# Mutating a minibinder against Arabidopsis ABCG3

The target was ABC transporter G family member 3 (ABCG3) from Arabidopsis thaliana.

Target sequence: IAWKDLTVTMKGKRKYSDKVVKSSNGYAFPGTMTVIMGPAKSGKSTLLRALAGRLPPSAKMYGEVFVNGSKSHMPYGSYGFVERETQLIGSLTVREFLYYSALLQLPGFLFQKRSVVEDAIQAMSLSDYANKLIGGHCYMKGLRSGERRRVSIARELVMRPHILFIDEPLYHLDSVSALLMMVTLKKLASMGCTLVFTIYQSSTEVFGLFDRICLLSNGNTLFFGETLACLQHFSNAGFPCPI

Starting minibinder: SPEDLQRLAEKIIELTREVFRALLLAKQGDPETALRKIEDLERKLQELEDEIGKYSPEEAKRLQDEVEKLREWLEYIRKFIEFLLRE

Modelled complex:
């Protein structure tokens, strides 16, 4: 997927140009992790949604989005989108939640859906939790935030998407859980899934796992390129990397 | 009263699991039995909602929210089963 001169405006109250994303350019190669980084209100979630075709009705997109070198619309089921906060069903086990999600979303026979569910469990390193209740509601203890986040992603994996968009996969995770998430996502990308996701902040260890970085501030793309080039760019300028 | 609220929460959890078991039963090829189970679960949910309604809205808000979520799932799954019965 690639984008060129991508501008997103939000319907302003009295302003005519609430530009949330300003002439952004970038790309994500198949099987790689491309990260959109930036502080709050940088436009990173808006850019992610623009790439996924998930902009709200109040937003307008200008510029071009390319999939495999053409201006193709992404068909239903060809991509996944994981929201920042995903509602899980705490009364179900992990396996049950994924299985019932597959039953409702996918046509076909039950045995095909079991295979998809087990693949998603393995891909998100959930094998030890598969028969545990998700919980976290109705006064019931449940999975920790790291496991819950991985379940949210696994739910989208049952559709077997080619491109997966994730809004803040590290949201509310401690440093250990964040590292496990990124290692898991990097392994998922190496298996052929193209990942594009947003991150507010990362540790040095997590940063080293990204393939490509789109750095945003106030809707402006400050840097786009490979992770190593990002480090060299800011080091050459005499500043620490601002992430 | 906190013990009563916890008991009601446990009922919501069990009903939720039963709703999804009915979905599985329908997909396994018995949508007629699944629909009868759904109708029984709708009745049980109404009884549970009535019992929760005996508490102040402030005490029962989280339970009422969960009942509404379960009602939405019940309605969705019932329509799905009815679609299967039409083939």
């Amino acid at each position: 997927i690639a984008w060129k001169d991508l501008t997103v405006t939000m319907k302003g109250k009295r302003k005519y140009s609430d530009k949330v994303v300003k002439s952004s350019n970038g790309y994500a190669f198949p099987g790689t992790m491309t990260v959109i980084m930036g502080p709050a209100k940088s436009g990173k979630s808006t850019l992610l949604r623009a790439l996924a075709g998930r902009l709200p009705p109040s937003a307008k997109m200008y510029g071009e989005v390319f999939v495999n070198g053409s201006k193709s619309h992404m068909p239903y089921g060809s991509y996944g989108f994981v929201e920042r906060e995903t509602q899980l069903i705490g009364s179900l086990t992990v396996r049950e939640f994924l299985y019932y999600s597959a039953l409702l979303q996918l046509p076909g026979f039950l045995f095909q859906k079991r295979s998809v569910v087990e693949d998603a469990i393995q891909a998100m390193s959930l094998s030890d939790y598969a028969n545990k209740l998700i919980g976290g509601h109705c006064y019931m203890k449940g999975l920790r935030s790291g496991e819950r986040r991985r379940v949210s992603i696994a739910r989208e994996l049952v559709m077997r998407p080619h491109i997966l968009f994730i809004d803040e996969p590290l949201y509310h995770l401690d440093s250990v859980s964040a590292l496990l998430m990124m290692v898991t996502l990097k392994k998922l990308a190496s298996m052929g899934c193209t990942l594009v996701f947003t991150i507010y902040q990362s540790s040095t260890e997590v940063f080293g796992l990204f393939d490509r970085i789109c750095l945003l501030s106030n809707g402006n793309t400050l840097f786009f390129g490979e992770t190593l080039a990002c480090l060299q760019h800011f080091s050459n300028a005499g500043f620490p990397c601002p992430i | 009263s906190p013990e009563d609220l916890q008991r009601l929460a446990e009922k919501i959890i069990e009903l939720t699991r039963e709703v999804f078991r009915a979905l599985l039963l329908a997909k396994q090829g018995d949508p007629e039995t699944a629909l009868r189970k759904i109708e029984d679960l709708e009745r049980k949910l109404q009884e549970l909602e009535d019992e929760i309604g005996k508490y102040s809205p402030e005490e029962a808000k989280r339970l009422q929210d969960e009942v509404e979520k379960l009602r939405e799932w019940l309605e969705y799954i019932r329509k799905f089963i009815e679609f299967l019965l039409r083939e």

All structures and binding outcomes here were predicted by computer, not measured.

1. The first variant, Y76L/F80L, replaced two aromatic residues in the binder's third helix. Tyr76 had rested against the target's Leu104, while Phe80 had no lasting target contact. The pair was predicted to be tolerated, and the starting sequence remained the working design. Leu76 lost contact with Leu104 while Leu80 just grazed it, so a small loss and a small gain may have cancelled.

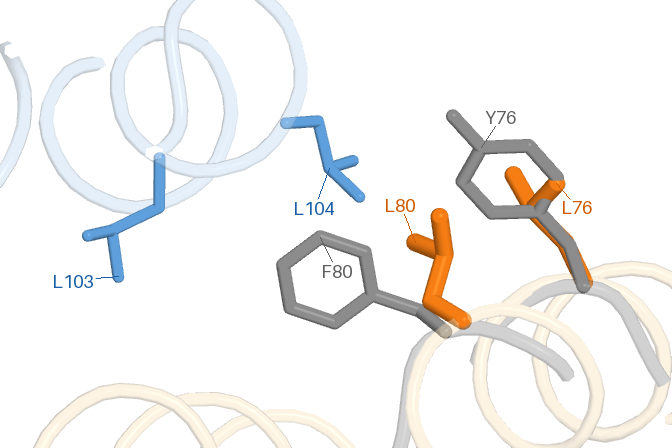
Y76L/F80L beside target Leu103 and Leu104, with old side chains in gray, new ones in orange and target residues in blue. Only one of the repeated predictions is pictured each time, with dashes for its possible hydrogen bonds; the text counts only contacts that most of the models share.

2. L24M/F80L paired the same Phe80 mutation with one in the first helix, where Leu24 lay against the target's Tyr99 and Leu103. The modelled interaction got slightly stronger, and this became the working design. Met24 kept Tyr99 and traded Leu103 for Tyr100, while Leu80 again brushed target Leu104. Either mutation could have improved the hydrophobic fit.

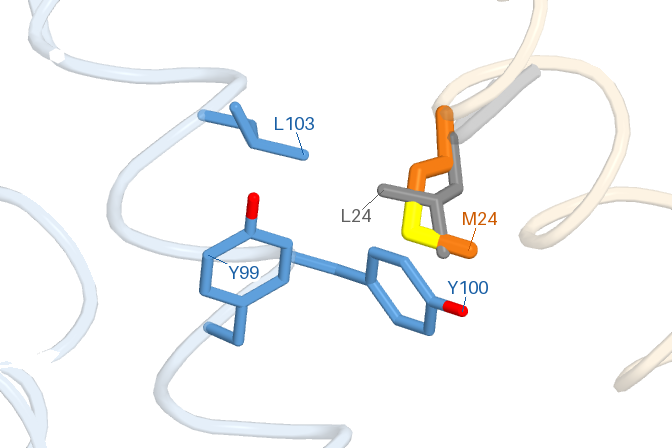
L24M with target Tyr99, Tyr100 and Leu103.

3. M24L/E66M reverted Met24, which touched target Tyr99 and Tyr100, and replaced Glu66, a third-helix neighbor of the target's loop residues His137 and Cys138. A slight predicted gain carried both mutations forward. Leu24 returned to Tyr99 and Leu103, Met66 leaned on His137, and the binder's Gln6 gained a hydrogen bond to the backbone of target Tyr139. The loop may have settled a little better against the binder.

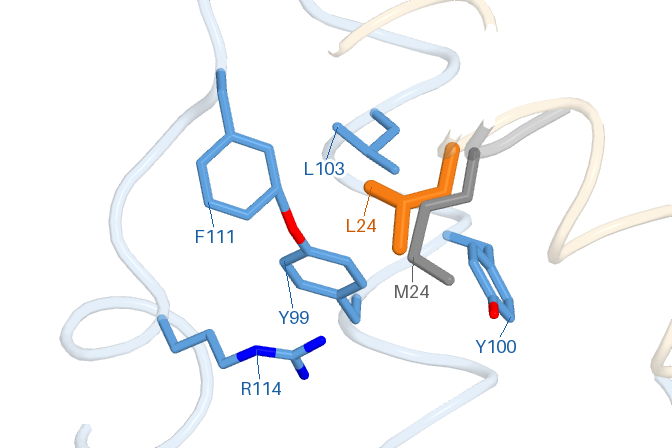
M24L with target Tyr99, Tyr100, Leu103, Phe111 and Arg114.

4. R21E/M66E put glutamates in place of Arg21, which skimmed target Tyr100 from the first helix, and Met66, which touched target His137. The variant ranked about level and was not kept. Glu21 still only skimmed Tyr100, and Glu66 hydrogen-bonded to His137. Packing grew at target Leu92, His137 and Cys138, but contacts with Tyr139 disappeared, suggesting an even trade.

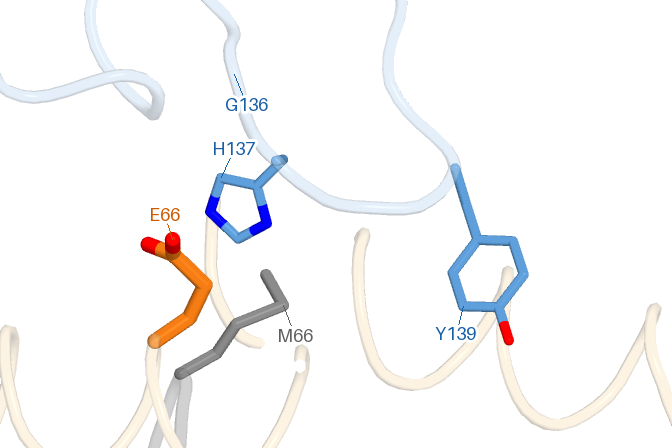
M66E with target Gly136, His137 and Tyr139.

5. E10R/M66E again replaced the methionine beside target His137, and reversed the charge of Glu10, a first-helix residue with no persistent target partner. This was a better predicted binder and became the working design. Glu66 stayed against His137, and the binder's Leu63 picked up target Cys138. Arg10 found no stable partner, so the contacts did not clearly explain the gain.

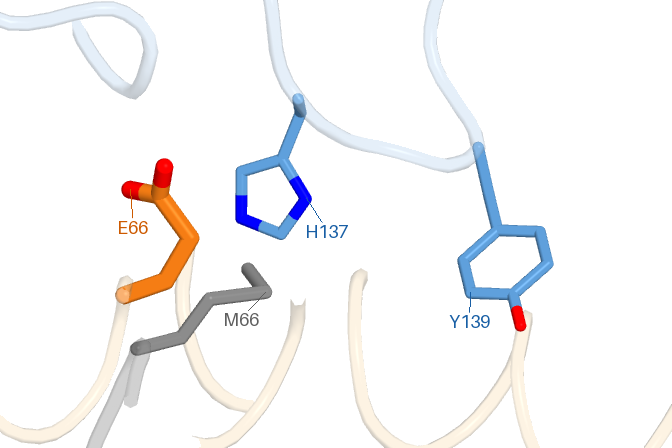
M66E with target His137 and Tyr139.

6. R10E/K27R reverted the noncontacting Arg10 and changed Lys27, which hydrogen-bonded from the first helix to the backbone of target Leu103. Predicted binding hardly moved, leaving the working design in place. Arg27 made the same bond, suggesting that either long, positive side chain could serve that backbone oxygen.

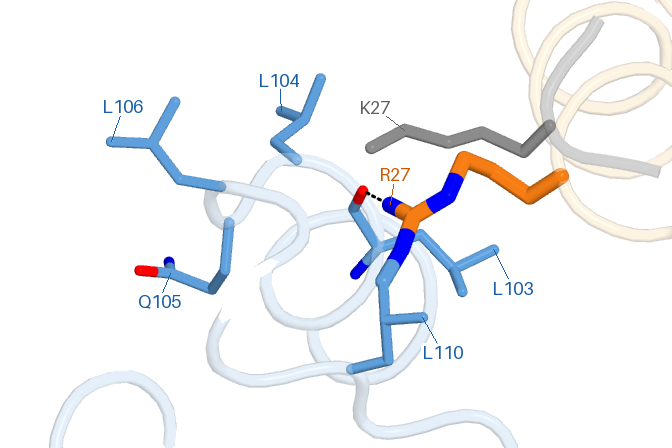
K27R with target Leu103, Leu104, Gln105, Leu106 and Leu110.

7. R10E/Y76W combined the same reversion with a larger ring at Tyr76, which by then only grazed target Leu104. The pair was predicted to be damaging and was dropped. Trp76 actually made fuller contact with Leu104, and Glu10 had no regular partner. The bulky indole may have carried a cost that the contacts did not reveal, although it was never tested alone.

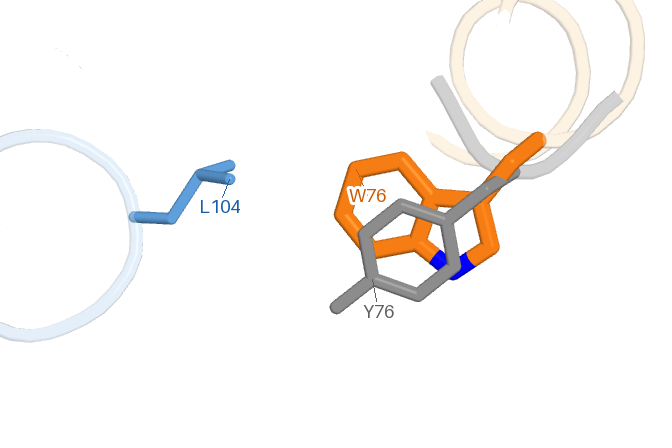
Y76W with target Leu104.

8. R10E/L25E made two first-helix positions acidic, and neither Arg10 nor Leu25 had consistently touched the target. The variant ranked slightly lower, so the working design stood. Neither glutamate formed a lasting contact. The added negative charge, or the loss of leucine packing within the binder, might have been responsible.

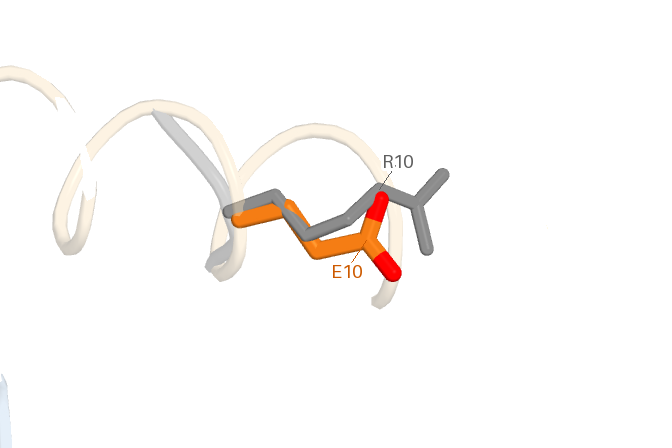
R10E, with no target residue close enough to show.

9. In R10E/V19A, the reversion came with a smaller side chain at Val19 in the first helix. Neither old residue had a regular target contact. The modelled interaction was essentially unchanged, and the variant was set aside. Glu10 brushed target Met140 and the binder's Tyr76 settled against target Leu104. Ala19 stayed out of the interface, which probably made the trimming easy to absorb.

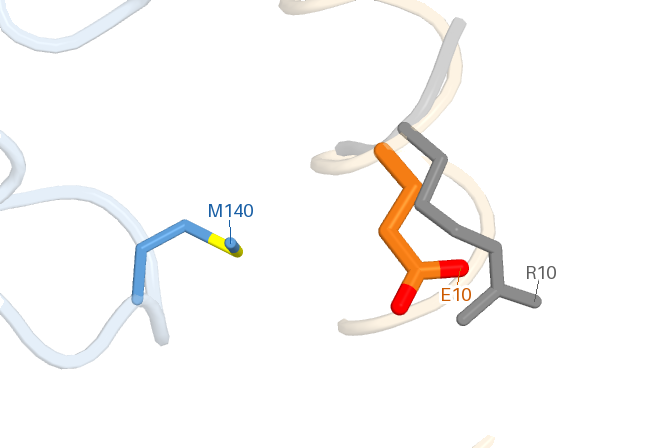
R10E with target Met140.

10. R10E/L45I/V67L added conservative swaps in the second and third helices to the reversion, all at positions without sustained target contact. These were predicted to be tolerated but were not adopted. Glu10 grazed target Met140, while the binder's Ile13 and Leu24 reached target Leu133 and Leu110, respectively. Ile45 and Leu67 remained off the interface and presumably preserved the binder's own packing.

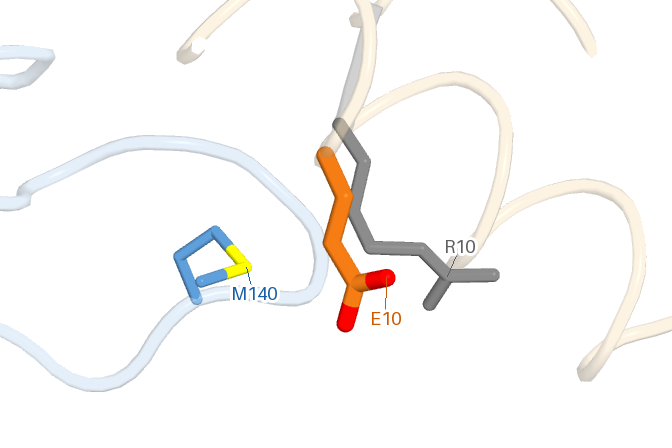
R10E beside target Met140.

11. R10E/R62E turned two arginines into glutamates: the noncontacting Arg10, and Arg62, which lay against target Cys138 from the third helix. The pair was predicted to be advantageous and became the working design. Glu62 sat against target His137, the binder's Ile12 and Glu66 gained target Met140, and its Leu24 gained target Leu110, though its Leu63 lost Cys138. Since R10E had accompanied no earlier gain, R62E was the likelier cause, perhaps because an acidic side chain suited the histidine.

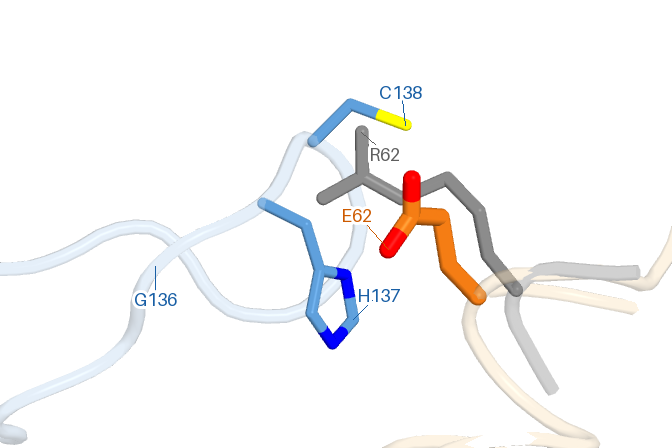
R62E with target Gly136, His137 and Cys138.

12. E62Y alone exchanged the glutamate beside target His137 for an aromatic ring. It brought neither a predicted gain nor a loss, and Glu62 was retained. Tyr62 spread across target His137, Cys138 and Tyr139. A negative charge therefore seemed unnecessary here: broader packing may have compensated, or removing arginine may have been what mattered.

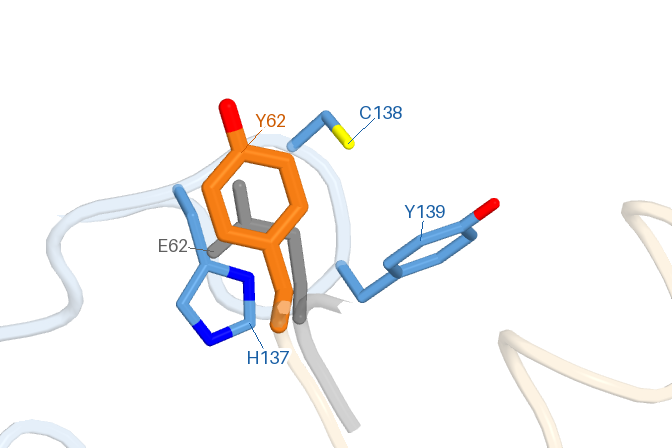
E62Y with target His137, Cys138 and Tyr139.

13. E62R/F83R placed two arginines in the third helix. Glu62 had touched target His137, whereas Phe83 had no enduring target contact. The modelled interaction got weaker, and neither mutation was kept. Arg62 returned to target Cys138, and Arg83 found no partner. The first helix gained contacts with target His137 and Phe111 but lost others with Leu92, Leu110 and Met140. Restoring Arg62 could have accounted for the loss, leaving the role of F83R uncertain.

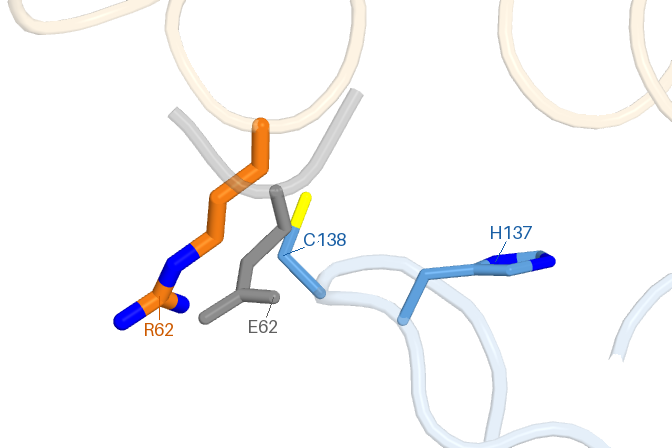
E62R with target His137 and Cys138.

14. I13F/E62R again replaced the glutamate beside target His137, and enlarged Ile13, which nestled among target Ser91, Leu133 and Met140 from the first helix. This was a far poorer predicted binder and was discarded. Phe13 kept Ser91 and Met140 but lost Leu133, and Arg62 went back to target Cys138. The binder's Arg17 gained a hydrogen bond to the Ser91 backbone, but its Gln6, Ile12 and Thr16 lost their holds on target Tyr139, Met140 and Leu92. The drop exceeded that of the previous E62R variant, suggesting that the ring was too bulky for this spot.

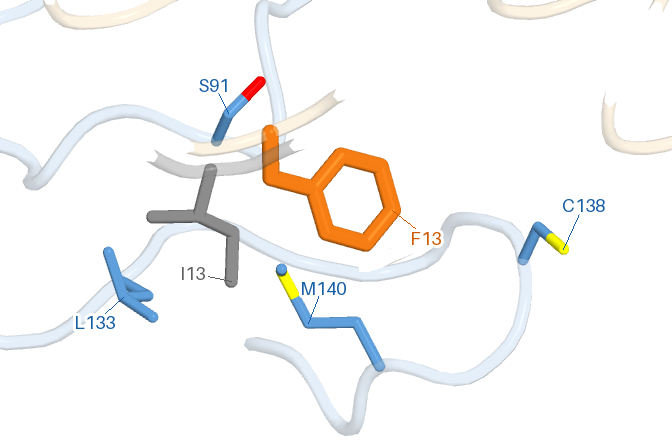
I13F with target Ser91, Leu133, Cys138 and Met140.

The best design overall was variant 11: SPEDLQRLAEKIIELTREVFRALLLAKQGDPETALRKIEDLERKLQELEDEIGKYSPEEAKELQDEVEKLREWLEYIRKLIEFLLRE

After all the reversions, it differed from the start only by R62E/F80L. It ranked far higher than the starting design, although its predicted interface was only moderately confident.

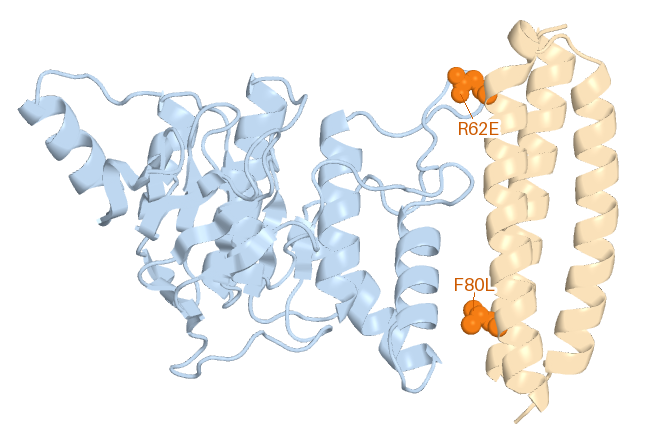
The final complex, with the target in pale blue, the binder in pale orange and the R62E/F80L side chains as orange spheres.

For this target, the predictions favored a hydrophobic binder face with a few polar anchors. On the first helix, Phe20 met target Ile89, Leu92 and Tyr100, while Leu23 and Leu24 together covered target Leu103, Leu104 and Leu110. From the third helix, Trp73 spanned target Ile89 and Leu104. The binder's Arg17 formed a salt bridge with target Glu96, and its Gln6 hydrogen-bonded to the backbone of target Tyr139. Of these positions only 24 was varied, accepting leucine or methionine, so the case for the others rested on modelled contacts alone.

Near the target's loop from His137 to Met140, the predictions favored a compact, branched hydrophobic residue at binder position 13, and glutamate or tyrosine over arginine at 62. Position 66 accepted glutamate or methionine. Elsewhere, lysine or arginine served at 27, and leucine at 80 was present in every improved design without being tested alone.

The mutations to avoid, each seen only in combination, were I13F above all, then Y76W, F83R and, more mildly, L25E. Extra contact was not enough in itself: larger rings at binder positions 62 and 76 touched more of the target, yet neither variant was a better predicted binder.